The target was a DUF488 domain-containing protein from Pseudomonadota, or possibly one domain of it. The site was a basic surface of loops and helices, rich in arginine and lysine.

Target sequence: MSKQLFTIGYEGLDPERLVGVLRSAGVAVLADVRAVANSRKRGFSKGALGTSLREAGLGYAHLRSLGTPKSGRQAARAGDAGLMRRIYCEEVLDTAAGIAALDELAALAEASPICLLCFERDPAGCHRRVLAERLAPRGFVVGDLYG

Starting minibinder, 94 residues: QPLNVEDDSEDELADVQEDFVNFLLKKLGLGDKKDLLYAIAFSIIADSAPIFKGATAKDLREKFSKLFPEAYKTFSNEQIEEFIKLFKEFLKSQ

Co-folded model of the target and the binder:
């Protein structure tokens, strides 16, 4: 039996719209997979975002270890999604720490509906797509959410 | 010498934060406080131009402590002044 795993990017959203999308999808926990979770976009640094989610009755977890390293971000910024994917897999997901973090995330997703958060509106060039692809064989169907 | 963070993309700001936090970890250790160092790094980078015009740890605390309450509870003004000094060193090393 397949379980739903969601993703979302906060590009172009405010916190109220983000919460609305999450509630409409039945998300219980936002899993923040940014390596650096401090943002100039108002309300999207981890402290403020966590507060907004808790006030709305939603959970928040920051999973820094599943974030893209600088070299991966630079590859994505250069438009080289293939290189970003290789870097993210080699430096994060395929490491002992990454495997353990994936197991923990899968357990969280089994327990309740989760949504992966990063910045980009379009998941195609974002590490959240690669992360979702690694989780899907564990019995998840991925749904990309938009504001 | 100050960073122009107004033009930086979300990812470029993340890069500078990561580089500066790695610099701080190398100089000071404090690995058990890595998340708090990211909060201070964000504050300093966001306020880079005022810092080069004489802004202090007190000025940063007034501006950013509500955004990062645990970081500003943990670090004294004296410690934050040291992070500002190290930021200026970090920029020269770039």

All structures and binding outcomes here came from computational prediction, and none was measured. Initially, the binder's first helix lay along target Val36, Lys70, Arg73 and Arg77, while its second faced target Asn38 to Arg40, Lys46 and Arg64. Each design was built on and compared with the best so far, called the working design.

The first design, Glu18→Arg + Phe68→Ile, seemed in the prediction to bind far less strongly than the start. Binder Glu18 had formed a salt bridge with target Arg73 and a hydrogen bond to the Lys70 backbone, while binder Phe68 had rested against target Asn38. The variant could not be placed reliably. Repulsion between arginines was a plausible cause, though the changes were not separated.

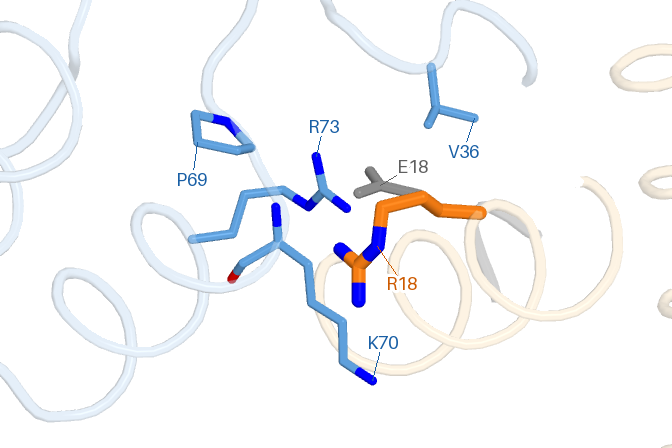
Glu18→Arg is overlaid on the earlier pose near target Lys70 and Arg73, with the old side chain gray, the new one orange and target residues blue. In every panel, a dashed line is a polar contact in that particular model; the discussion ignores those that don't recur across predictions.

Introducing Phe42→Asn was expected to make binding weaker. The phenylalanine, in the binder's second helix, had covered target Asn38, Ser39 and Arg40. No dependable complex emerged, perhaps because a small amide could not replace the ring's broad surface.

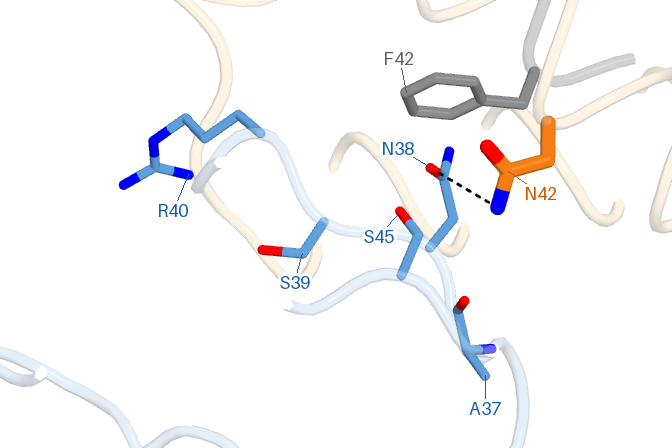
Phe42→Asn is shown beside target Asn38, Ser39 and Arg40.

Asp19→Tyr + Tyr38→Asp counted as a heavy loss for predicted binding. Binder Asp19 had paired with target Lys70, and binder Tyr38 had lain against target Val36 and Arg64 while its backbone hydrogen-bonded to target Asn38. The new arrangement was uncertain, and losing either the charge pair or the aromatic contact could have been responsible.

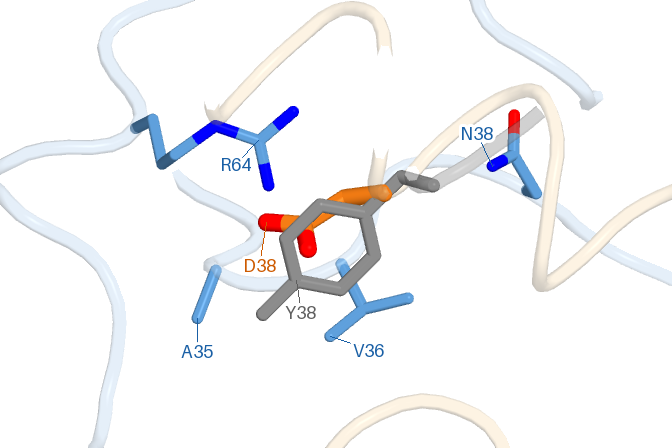
Tyr38→Asp is overlaid on the earlier pose near target Val36, Asn38 and Arg64.

Tyr38→Gln probably left the binder holding less tightly, according to the model. Its placement was also unclear, but this lone change suggested that a flexible polar side chain was a poor substitute for a ring against target Val36 and Arg64.

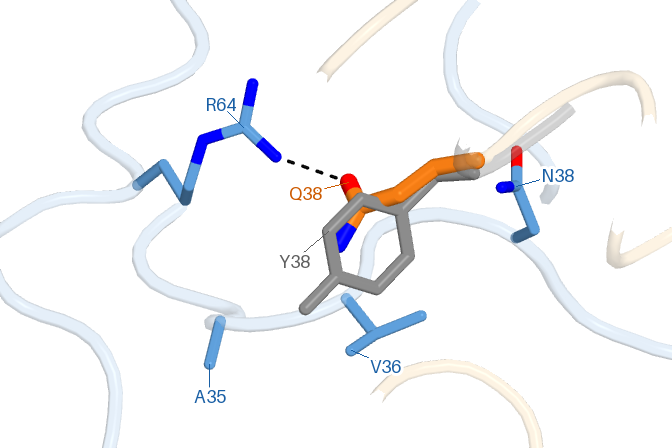
Tyr38→Gln is shown with target Val36, Asn38 and Arg64.

With Leu3→Gln + Asp11→Gly, predicted binding improved greatly. In the first helix, binder Asp11 had touched target Arg73 and Arg77 but also sat near the like charge of target Glu120. Glycine removed that charge and hydrogen-bonded through its backbone to Arg77. In the binder's N-terminal loop, Gln3 met target Lys41 where leucine had made no lasting contact, and binder Glu6 settled against target Arg40 and Lys41. Relief of repulsion may have helped, though neither change was tested alone. Both entered the working design.

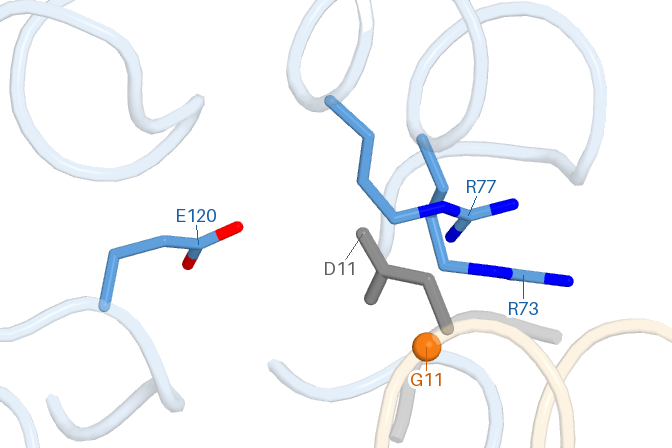
Asp11→Gly is shown with target Arg73, Arg77 and Glu120.

The Glu10→Tyr variant appeared in the model to bind less strongly than this new working design. The glutamate, in the first helix, had hydrogen-bonded to target Tyr10 and Ser39 and touched Phe119. The new ring still met Phe119 but turned to target Arg77 and Glu120. The binder shifted, and its Asp7 lost contact with target Glu11, Gly12 and Lys41. The new interactions apparently did not repay those lost.

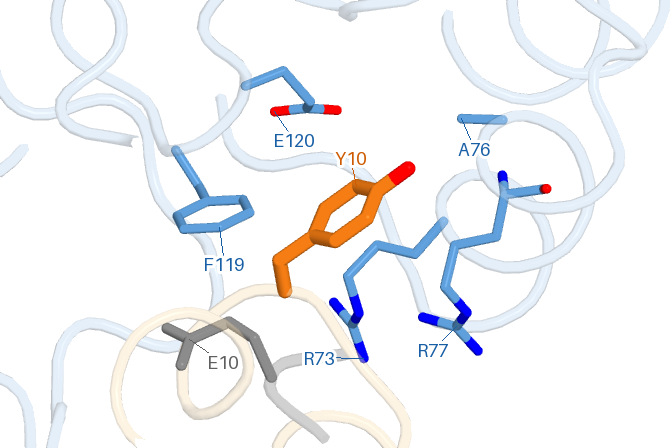
Glu10→Tyr is shown near target Arg77, Phe119 and Glu120, with the old binder overlaid on the new pose.

Adding Asp8→Met was predicted to tighten binding. The aspartate, in the N-terminal loop, had lacked a steady partner, whereas the methionine's backbone hydrogen-bonded to target Arg40. So did that of binder Val5, and binder Gln17 gained a hydrogen bond to target Asn38, although binder Glu6 and Asp7 gave up contacts. The backbone bonds suggested a better-seated loop more than a specific role for methionine's side chain. Met8 was carried forward.

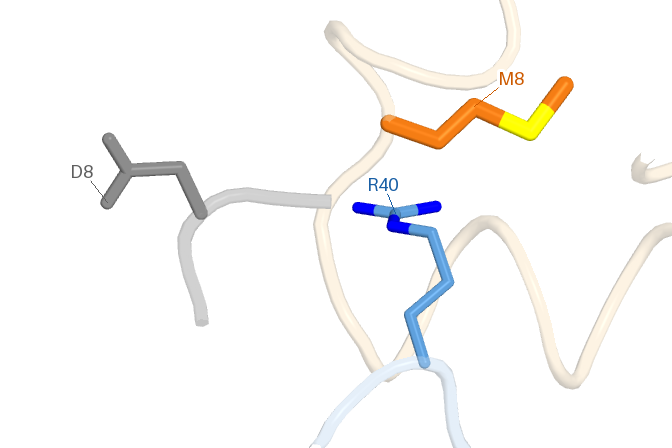
Asp8→Met is shown beside target Arg40, with the old binder overlaid on the new pose.

Glu18→Gln + Asp35→Tyr amounted to a major setback for computed binding. Together they removed the charges that had linked binder Glu18 to target Arg73 and binder Asp35, in the second helix, to target Lys46 and Arg64. Those lost salt bridges were a likely cause, but no trustworthy structure resulted and neither change could be singled out.

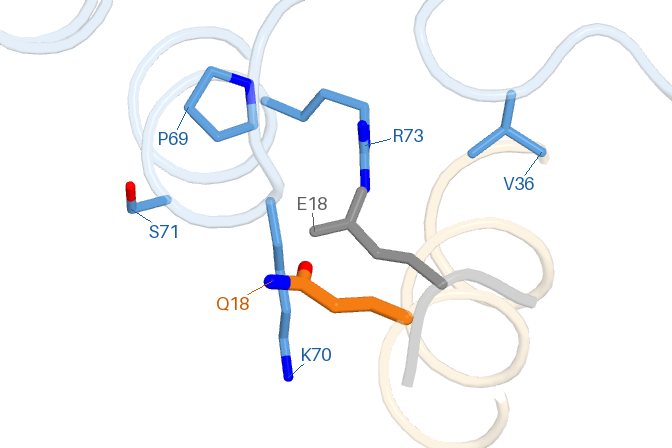
Glu18→Gln is overlaid on the earlier pose near target Lys70 and Arg73.

Ala14→Val + Tyr38→Phe likely loosened the binder's hold, going by the prediction. Valine kept alanine's contacts with target Val36 and Arg73, and phenylalanine kept tyrosine's with target Val36, Asn38 and Arg64. However, hydrogen bonds from binder Gly11 to target Arg77 and from binder Glu18 to target Lys70 disappeared, hinting that the first helix sat less well.

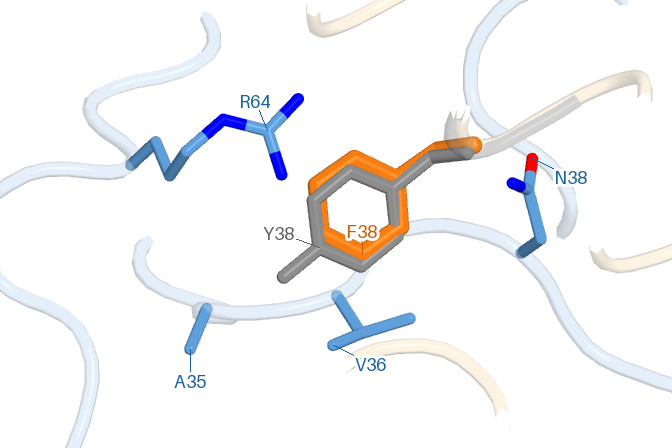
Tyr38→Phe is shown with target Val36, Asn38 and Arg64.

As for Leu67→Gln, modelled binding was essentially unaffected. Either side chain, in the binder's third helix, only grazed target Ser45, so little seemed to be at stake. The working design kept leucine.

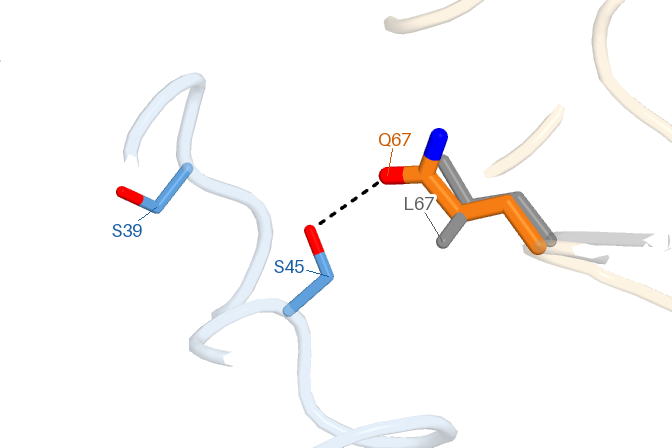
Leu67→Gln is shown near target Ser39 and Ser45.

On its own, Ala14→Val seemed to lower predicted affinity. This first-helix position still touched target Val36 and Arg73, but binder Gln17 lost its hydrogen bond to target Asn38. Branched valine is bulkier and less suited to helices than alanine, and either property could have disturbed the fit.

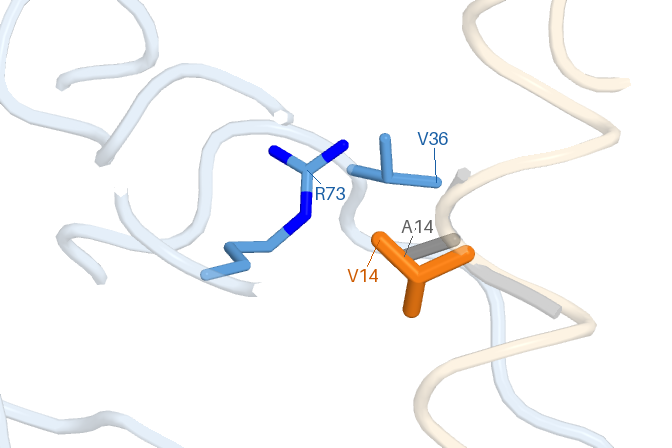
Ala14→Val is shown with target Val36 and Arg73.

Putting Asp19→Trp + Phe42→Asn into the binder was expected to make binding much weaker. The pair removed the acid facing target Lys70 and the ring covering target Asn38 to Arg40, and left the binding mode unresolved. Asn42 had already fared poorly alone, while tryptophan's share remained unknown.

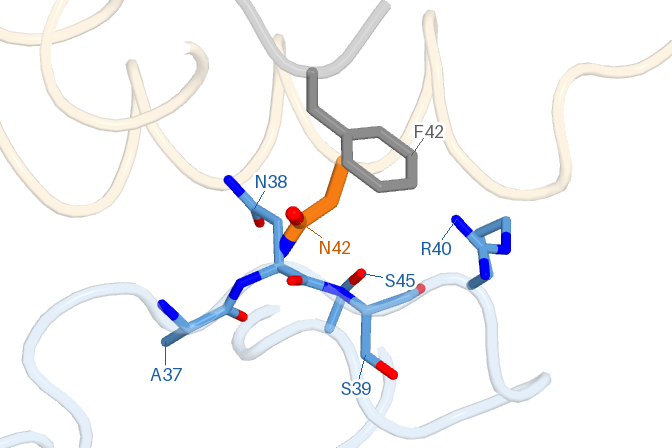
Phe42→Asn is overlaid on the earlier pose near target Asn38, Ser39 and Arg40.

Met8→Glu + Leu13→Glu came out a loser for predicted binding, by a wide margin. Both binder positions had engaged target Arg40, Met8 through its backbone and Leu13 by packing from the first helix. Acids might look attractive near an arginine, yet the model found no convincing placement. Lost nonpolar surface or crowded charge in an already acidic stretch could have explained this.

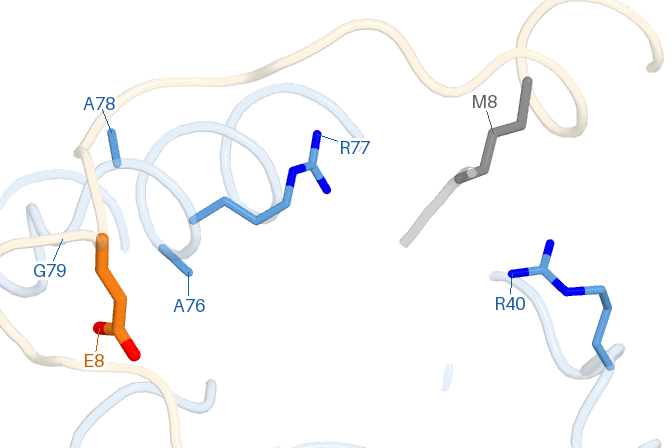
Met8→Glu is overlaid on the earlier pose near target Arg40 and Arg77.

By the computation, Asp15→Gln + Gln17→Tyr probably left the binder far less tightly bound. In the first helix, Asp15 had formed salt bridges with target Arg73 and Arg77, and binder Gln17 had touched target Val36 and hydrogen-bonded to Asn38. With no reliable structure and no separate tests, lost charge could not be distinguished from added bulk.

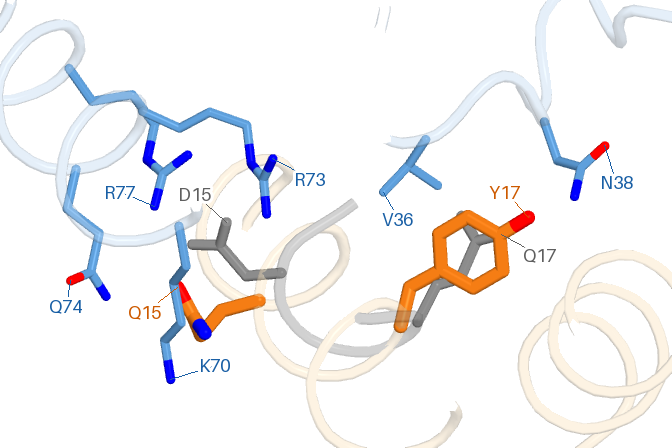
Asp15→Gln + Gln17→Tyr is overlaid on the earlier pose near target Val36, Asn38, Arg73 and Arg77.

In the case of Phe68→Asn, predicted binding stayed about level. This binder loop position lost its contact with target Asn38, which suggested that the contact was dispensable. The change was not kept.

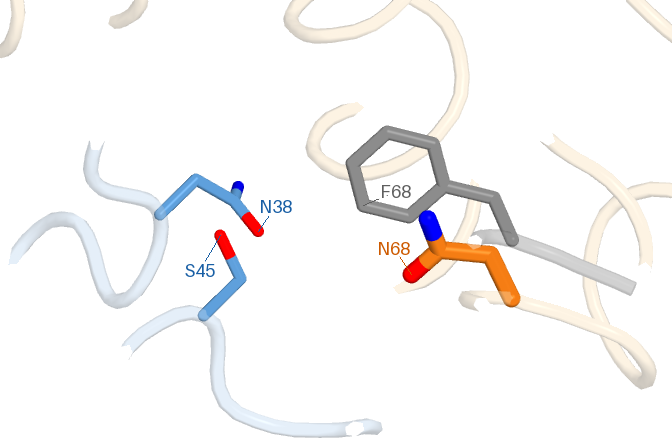
Phe68→Asn is shown near target Asn38 and Ser45.

The Leu67→Pro variant looked, as modelled, to bind about as strongly as the working design. Its faint brush with target Ser45 vanished, as did the contact of binder Phe42 with target Arg40, at no evident cost. Leucine again stayed.

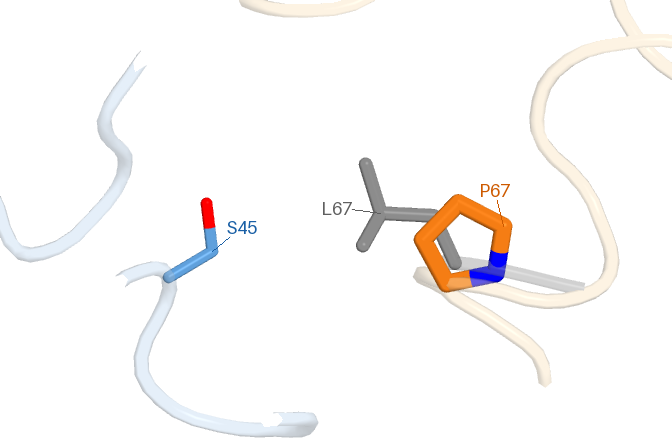
Leu67→Pro is shown near target Ser45.

Adding Leu13→Phe was predicted to make binding tighter. Both side chains lay against target Arg40, but an aromatic face may have suited the flat, charged end of arginine better. The backbone of binder Ser9 also gained a hydrogen bond to Arg40. Binder Gln17 moved its hydrogen bond to the backbone of target Asn38, while binder Tyr38 lost its bond to that residue. Phe13 joined the working design.

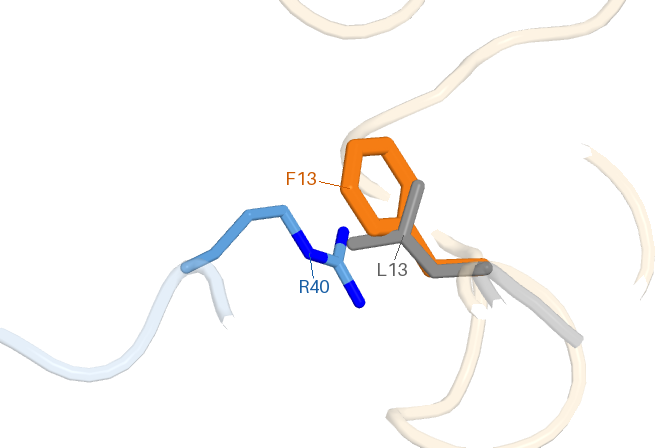
Leu13→Phe is shown beside target Arg40.

Asp7→Lys rated as neutral for computed binding. By then this binder loop position had no persistent target contact with either side chain, which probably explained why reversing its charge mattered little. Aspartate was retained.

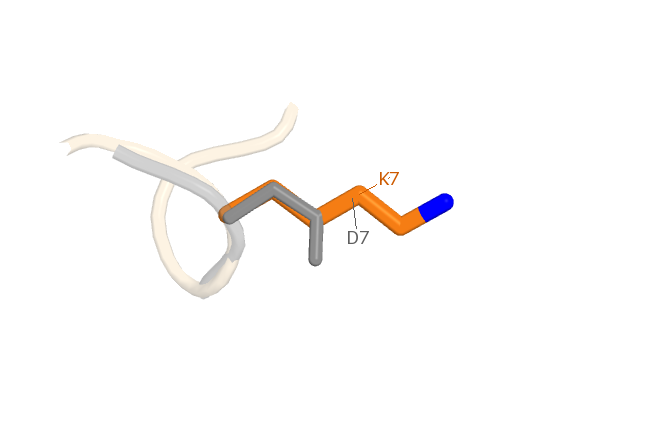
Asp7→Lys is shown with no target residue close enough to draw.

The best design overall carried Leu3→Gln + Asp8→Met + Asp11→Gly + Leu13→Phe. It was predicted to bind far better than the start, with a confidently modelled interface.

Final sequence: QPQNVEDMSEGEFADVQEDFVNFLLKKLGLGDKKDLLYAIAFSIIADSAPIFKGATAKDLREKFSKLFPEAYKTFSNEQIEEFIKLFKEFLKSQ

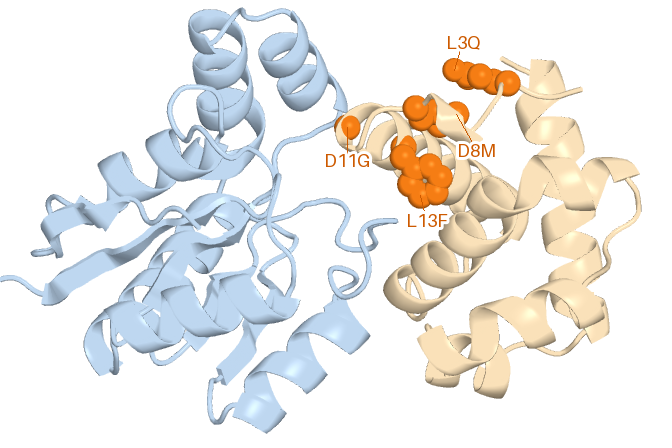
The final complex is shown with the target pale blue, the binder pale orange and side chains that differ from the start as orange spheres.

For this target, the predictions favored well-placed acids. Binder Asp15, Glu18 and Asp19 served the target's Lys70, Arg73 and Arg77 cluster, and binder Asp35 served target Lys46 and Arg64, although these acids were only ever changed alongside another residue. Binder Glu10 supplied hydrogen bonds to target Tyr10 and Ser39, and binder Gln17 supplied an amide for target Asn38.

They also favored aromatic rings at binder positions 13, 38 and 42, a small alanine at 14, glycine at 11 together with glutamine at 3, and a Met8-containing loop that offered its backbone to target Arg40. Binder positions 7, 67 and 68 tolerated the single changes tried. The predictions argued against stripping out the salt-bridging acids, replacing the rings at 38 or 42 with polar side chains, and adding bulk at 10 or 14. More tentatively, they disfavored an acid near target Glu120 or acids together at binder positions 8 and 13, even on so basic a site.